Single-residue edits of a nanobody against UPF0301 protein AMK74_04885

Target, UPF0301 protein AMK74_04885 from Nitrospirota: MNNIDIGNLTNTFLIAVPGLRDPSFARSVVLICDHSKDGAFGLVINRLLLSSFIPLSSSFDIKECKIDIPVYYGGPVKPEQGYVLFASRHDYYPSIKIHDNLILTTAKEILTDISIGKGPEKFLFILGFSGWAPGQLERELMEDSWLIAPSDNRIIFDTPVNERWTATADLIGVDLKRVICRRGSV

Starting nanobody (VHH), numbered sequentially along the chain: EVQLVESGGGTVQPGGSLRLSCEVSGTSFTVLDMGWDRQAPGKQRELVATIYQDGYKDYADSVKGRFAISRDKDKNTVYLEMNNLKPEDTAVYYCDVNYYDLSTYRLRRSWGQGTQVTVSS

Predicted complex (target, then binder):
């Protein structure tokens, strides 16, 4: 009963193969947060933009909130849009439940709560997202641009950022140094 | 916007060594990946080496075992140690940097103006 539904990869990791050289995704791990016939939405979880967050402009009014937290790159779409990915079994904010104990929110209130010590213990603050049009993710999988692994909260929240790419490959028994690029010229 | 300053090029005999460096300067940016491209006369630009944010290093087959890339994160500087140089290594070498622009929240890629490496007897 261990089948991957290529039409619904919600709550899986995409692992960029070594030959994927797109600046947005090279050596990335993407958590698919939603995938349907209408497309896919994902967040890169292993690219750190800032080790501490001080100035953030416009789309989050967080200049009034002094948060000293790391900032991650989620992908190239809507780069000013913030997301908080966190571990909780309860949905205290307007949010998407990706899986049991894995929740995504855009609610500004979570950042306020984090700043005063009342937020979730395990979270990532992420700017931008990765989007796929209908059929696009499925095509990229057929082109062997990505490996697929089950998601694992330890990798998202507990594994050092620089180790996440290899840690996800280890989940599926893959040595990334041995992966051959599907094609030559790209 | 960032500025890339390459140095370390020059003329050397076959079997010799050179060390290239590239410093990234500017405001409101975070460097992600750094590397070197080269372009020989009449040839297409080719990737020589890249060092990624996670420290992984990737090399063109033609330079593996002879070239070594490294970086100093505190100085936003990338180095290319080139050993056992051959005439076919003669090219202009360009610093090649991917960075995140904090003022626009966008990934950018920039190349330096290049530094000449000539290997001839």
């Amino acid at each position: 009963m261990n089948n991957i539904d290529i039409g619904n990869l919600t709550n899986t990791f995409l692992i960029a193969v070594p030959g994927l050289r797109d600046p947005s995704f090279a050596r990335s791990v993407v958590l698919i947060c939603d995938h349907s016939k209408d497309g896919a939405f994902g967040l890169v979880i292993n690219r750190l933009l800032l080790s501490s967050f001080i100035p953030l402009s416009s789309s989050f009014d967080i200049k009034e909130c002094k948060i000293d937290i790391p900032v991650y790159y989620g992908g190239p779409v809507k780069p000013e849009q913030g997301y908080v990915l966190f571990a909780s079994r309860h949905d205290y904010y307007p949010s998407i439940k990706i899986h049991d104990n894995l929740i995504l929110t855009t609610a500004k209130e979570i950042l306020t709560d984090i700043s005063i010590g009342k937020g979730p213990e395990k979270f990532l603050f992420i700017l931008g997202f990765s989007g796929w049009a209908p059929g696009q993710l499925e095509r990229e999988l057929m082109e062997d641009s990505w490996l697929i692994a089950p998601s694992d909260n330890r990798i998202i929240f507990d594994t050092p950022v620089n180790e996440r790419w290899t840690a996800t490959a280890d989940l599926i028994g893959v040595d990334l140094k041995r992966v051959i690029c599907r094609r030559g010229s790209v | 916007e960032v500025q890339l300053v390459e140095s370390g090029g020059g003329t050397v005999q076959p079997g010799g060594s050179l060390r290239l460096s590239c410093e990234v300067s500017g405001t409101s940016f975070t460097v992600l990946d750094m590397g070197w491209d080269r372009q020989a006369p009449g040839k297409q630009r080719e990737l020589v080496a890249t060092i990624y944010q996670d420290g992984y290093k990737d090399y063109a087959d033609s330079v593996k075992g002879r070239f070594a890339i490294s970086r100093d994160k505190d100085k936003n500087t990338v180095y290319l140690e080139m050993n056992n140089l051959k005439p076919e290594d003669t090219a202009v070498y360009y610093c090649d940097v991917n960075y995140y622009d904090l003022s626009t929240y966008r990934l950018r890629r920039s190349w330096g103006q290049g530094t000449q490496v000539t290997v001839s007897s």

All structures and binding outcomes below were computed, and no affinity measurement supports them.

1. Y100G, in CDR3, was predicted to impair binding severely. Binder Y100 had rested against target L49, and with glycine in its place the nanobody could not be positioned reliably on the target. Glycine removes the aromatic ring and loosens the backbone, so the loss of a hydrophobic contact, of loop shape or of both may have been responsible. The starting design remained the parent.

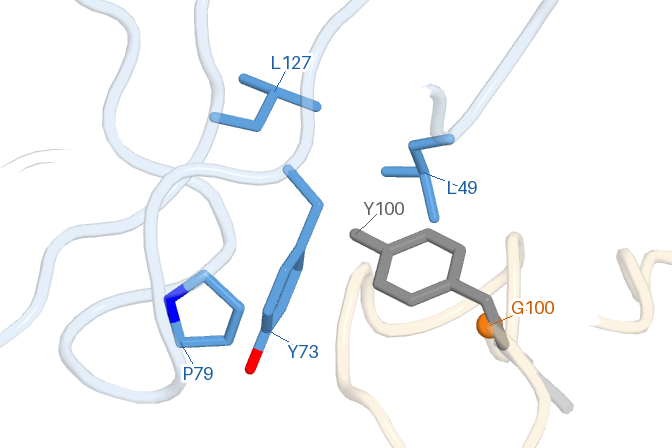
Y100G, with the old side chain in gray, the new residue in orange and target L49, Y73, P79 and L127 in blue. Throughout, dashed lines are the polar contacts of just the one model drawn; the text goes by what most predictions agree on, which may be fewer bonds.

2. The CDR3 mutant Y105L ranked about level with the parent. Leucine lay against target P79 and E80, as tyrosine had, which suggested that an aliphatic side chain could cover this patch about as well as a ring. The edit was not kept.

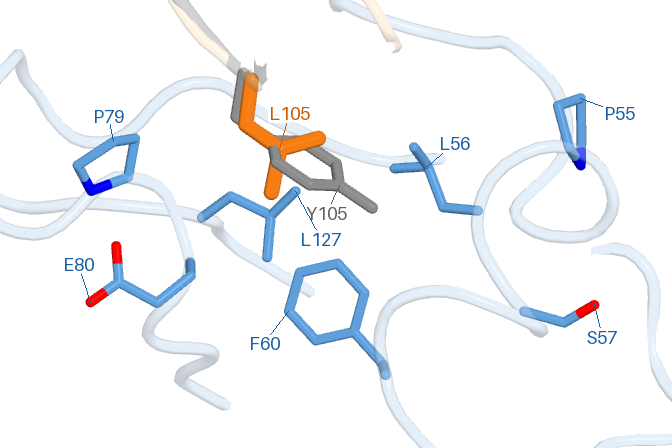
Y105L beside target residues including L56, F60, P79, E80 and L127.

3. D54N, in CDR2, ranked worse. Binder D54 had formed a salt bridge with target R27 and touched target N162. Asparagine, similar in size but neutral, kept only the N162 contact. A new contact between binder Y52 and target A26 did not make up the difference, which pointed to the negative charge as the useful feature. D54 was retained.

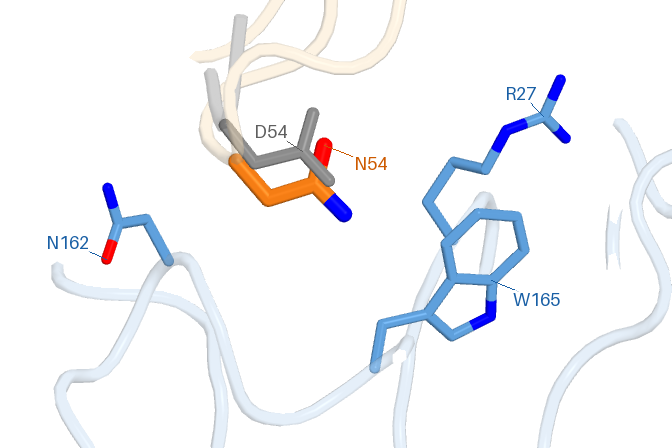
D54N with target R27, N162 and W165.

4. Y105F left predicted binding essentially unchanged. Phenylalanine preserved the contacts with target P79 and E80 and also reached target L56, S59, F60 and L127. This wider, largely hydrophobic footprint brought no evident benefit, so additional contacts did not by themselves make a better design. The parent kept its tyrosine.

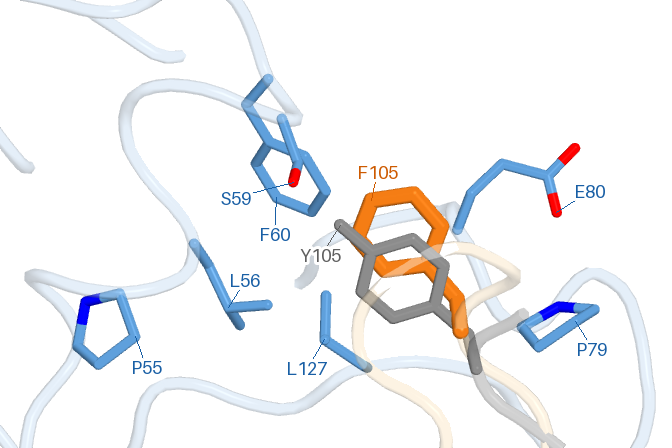
Y105F among target residues including L56, S59, F60, P79, E80 and L127.

5. With D54S, the design ranked far worse. The parent's aspartate had engaged target R27 and N162, whereas the serine mutant yielded no dependable model of the complex. Serine is both uncharged and shorter, which may explain why it cost more than asparagine. The edit was discarded.

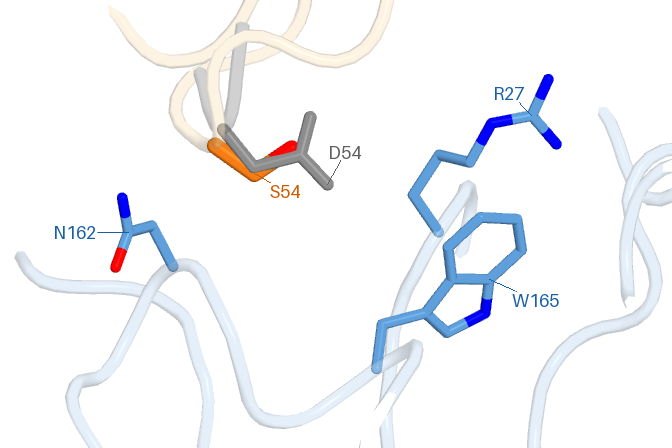
D54S near target R27, N162 and W165.

6. The CDR1 edit D33M made no appreciable difference to the ranking. Aspartate had only grazed target R47, while methionine settled against target P23. Trading a marginal polar contact for a nonpolar one appeared to be an even exchange, and D33 stayed.

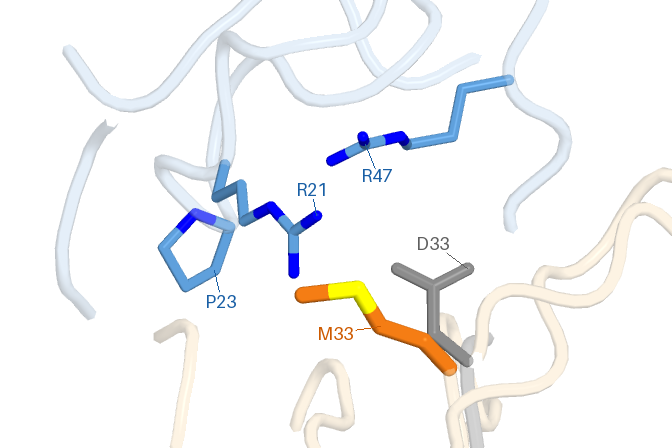
D33M with target R21, P23 and R47.

7. Y99W, in CDR3, was predicted to improve binding. Neither tyrosine nor tryptophan made a persistent contact with the target, so direct contacts did not explain the gain. An effect of the larger ring on the conformation of CDR3 was one possibility. This mutant became the parent.

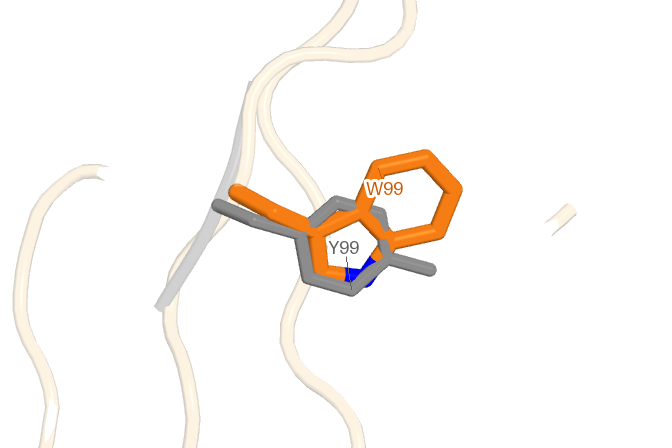
Y99W, with no target residue near enough to be drawn.

8. Y105W ranked worse than the new parent. In the model of that parent, binder Y105 touched target L56, P79, E80 and L127 and formed a hydrogen bond with target S59. Tryptophan kept L56, P79 and L127 but lost E80 and the hydrogen bond. Since leucine and phenylalanine had earlier been tolerated without a hydroxyl, a poor fit of the bulkier indole seemed a likelier cause than the missing bond alone. The edit was dropped.

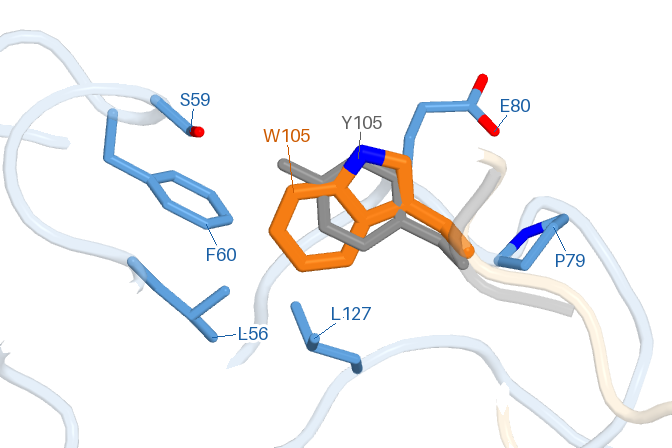
Y105W with target L56, S59, F60, P79, E80 and L127.

9. The CDR2 edit D58T was predicted to impair binding. Binder D58 had formed a salt bridge with target R21, but threonine made no lasting contact with the target, and binder Y105 also lost touch with target L56. A neutral side chain cannot replace an ion pair, so the result suggested that this arginine, like target R27, favored an acidic partner. D58 was retained.

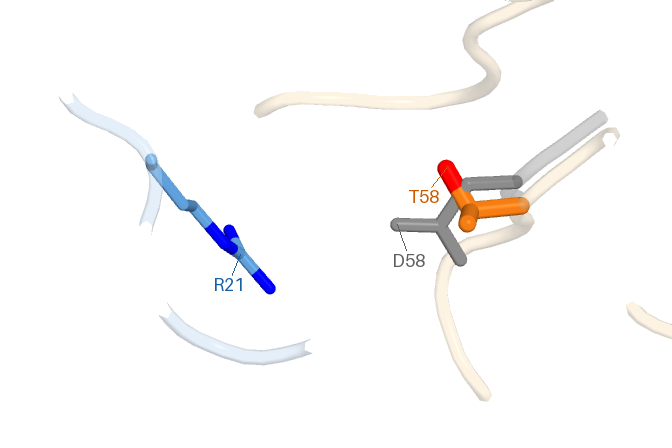
D58T beside target R21.

10. N98H, in CDR3, produced a mutant that ranked worse. Asparagine had only brushed target P23, and histidine pressed against it more fully, but binder framework residue L47 lost its contact with target R21. The polar imidazole may have suited the nonpolar proline ring poorly, or its bulk may have shifted neighboring residues. The parent was unchanged.

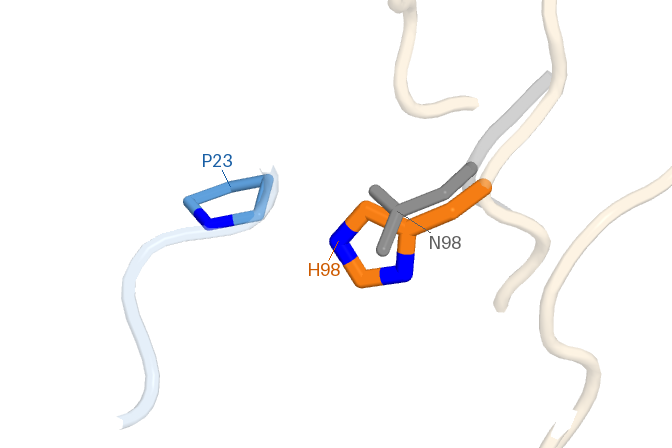
N98H beside target P23.

11. The CDR3 mutant L102F ranked better. Leucine had contacted target L50 and L56, whereas phenylalanine lay against target L49 and L50. Its broad, flat ring plausibly covered these adjacent leucines more effectively. The gain came despite lost contacts between binder L47 and target R21 and between binder Y105 and target L56, suggesting that those same losses were not enough to explain the two preceding outcomes. L102F was carried forward together with Y99W.

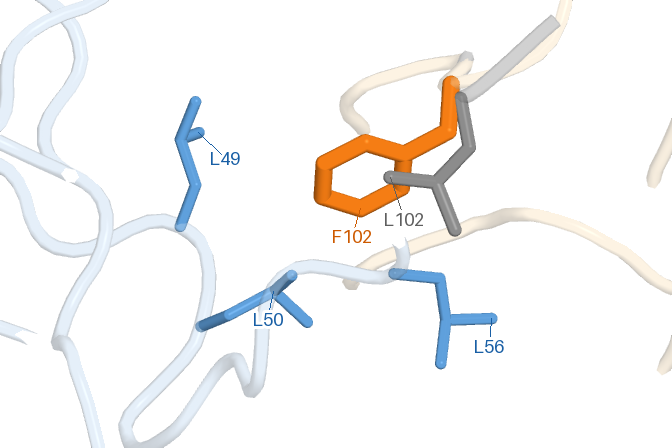
L102F with target L49, L50 and L56.

12. Y105W, now made in the parent carrying F102, was again predicted to impair binding. Both tyrosine and tryptophan touched target P79, E80 and L127, so the contacts did not account for the difference. Here there was no hydrogen bond with target S59 to lose, which was consistent with a limit on side-chain size or shape. Y105 stayed.

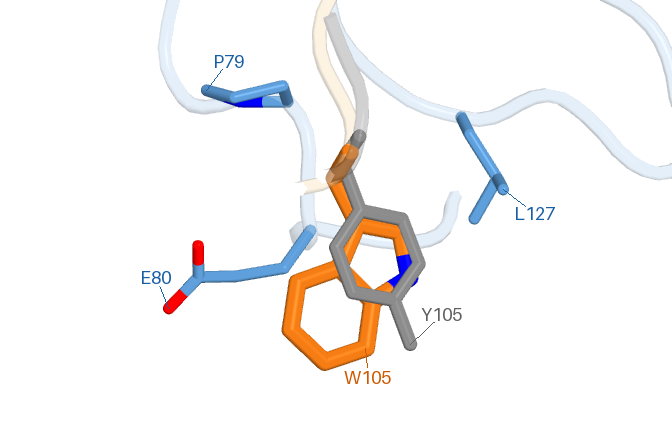
Y105W near target P79, E80 and L127.

13. With N98V, predicted binding improved. In this parent, asparagine had no stable contact with the target. Valine sat against target P23, and binder L32 gained a contact with target R47. Histidine had also reached P23 yet ranked worse, so the benefit probably depended on meeting the proline with a compact, nonpolar side chain. N98V joined Y99W and L102F in the parent.

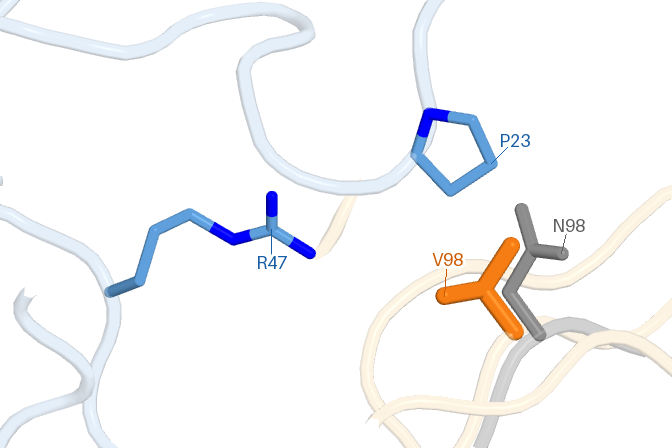
N98V with target P23 and R47.

14. D54S, repeated in this parent, ranked far worse. Serine still touched target N162, but the salt bridge from position 54 to target R27 was gone, as was the contact between binder L32 and target R47. Binder D58 formed a new salt bridge with R27 without rescuing the mutant. The placement of the negative charge therefore appeared to matter as well as its presence, and D54 was kept.

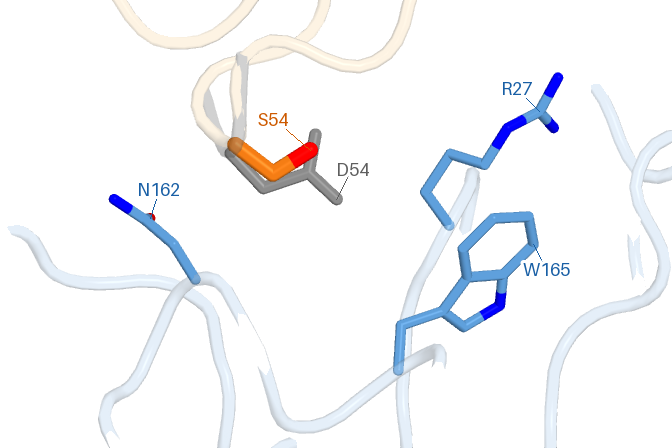
D54S alongside target R27, N162 and W165.

15. The CDR2 edit Y56K was predicted to impair binding greatly. Binder Y56 had lain against target R27, while lysine found no consistent partner on the target. An aromatic ring offers a flat surface suited to arginine. Lysine removed that surface and probably added repulsion between two positive charges. The edit was not adopted.

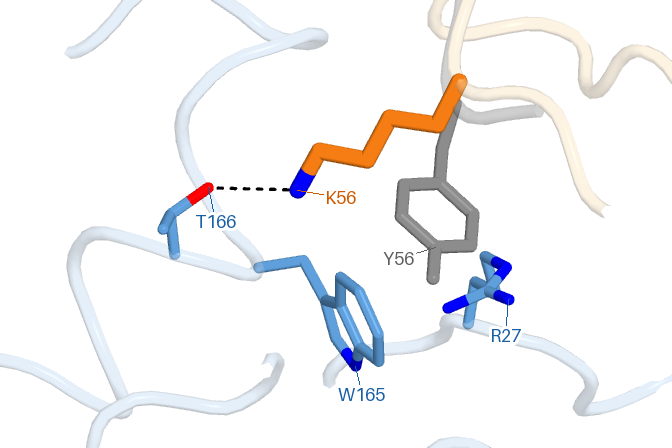
Y56K with target R27, W165 and T166.

The best design overall carried N98V, Y99W and L102F, all in CDR3. It ranked far better than the starting nanobody, and its interface was predicted with confidence.

Final sequence: EVQLVESGGGTVQPGGSLRLSCEVSGTSFTVLDMGWDRQAPGKQRELVATIYQDGYKDYADSVKGRFAISRDKDKNTVYLEMNNLKPEDTAVYYCDVVWYDFSTYRLRRSWGQGTQVTVSS

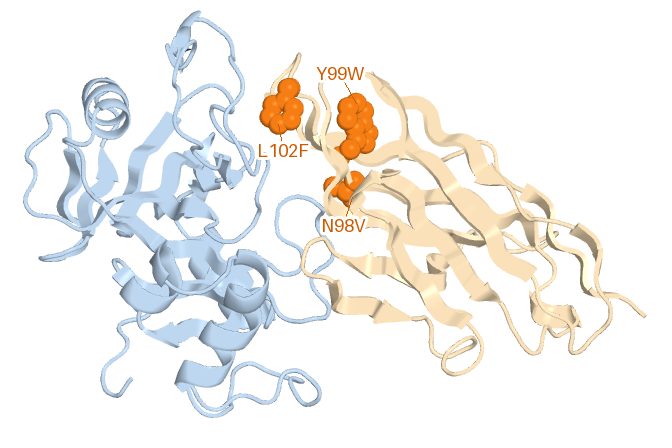
The whole final complex, with the target in pale blue, the binder in pale orange and the side chains introduced by N98V, Y99W and L102F as orange spheres.

Taken together, the predictions favored a binder that met the target's arginines with acidic and aromatic side chains. In CDR2, this meant aspartate at position 54 and tyrosine at 56 for target R27, and aspartate at 58 for target R21. The final model also placed binder Y52 against target R27, binder Q53 in a hydrogen bond with the backbone of target L48, and binder T30 and L32 against target L49, although none of these positions was varied. Binder D33 formed a salt bridge with target R47 in that model, but had been replaceable by methionine in the starting design.

In CDR3, the predictions favored hydrophobic side chains of suitable size: tyrosine at 100 against target L49 and Y73, phenylalanine at 102 against target L49 and L50, and a compact valine at 98 against target P23. Binder L107, which was not varied, also touched target P23 and Y73. Tryptophan was preferred to tyrosine at 99 despite having no stable target contact. Position 105, facing target P79 and E80, accepted tyrosine, phenylalanine or leucine about equally. The changes to avoid, on these predictions, were neutralizing binder position 54 or 58, placing lysine at 56, reducing 100 to glycine, and enlarging 98 to histidine or 105 to tryptophan.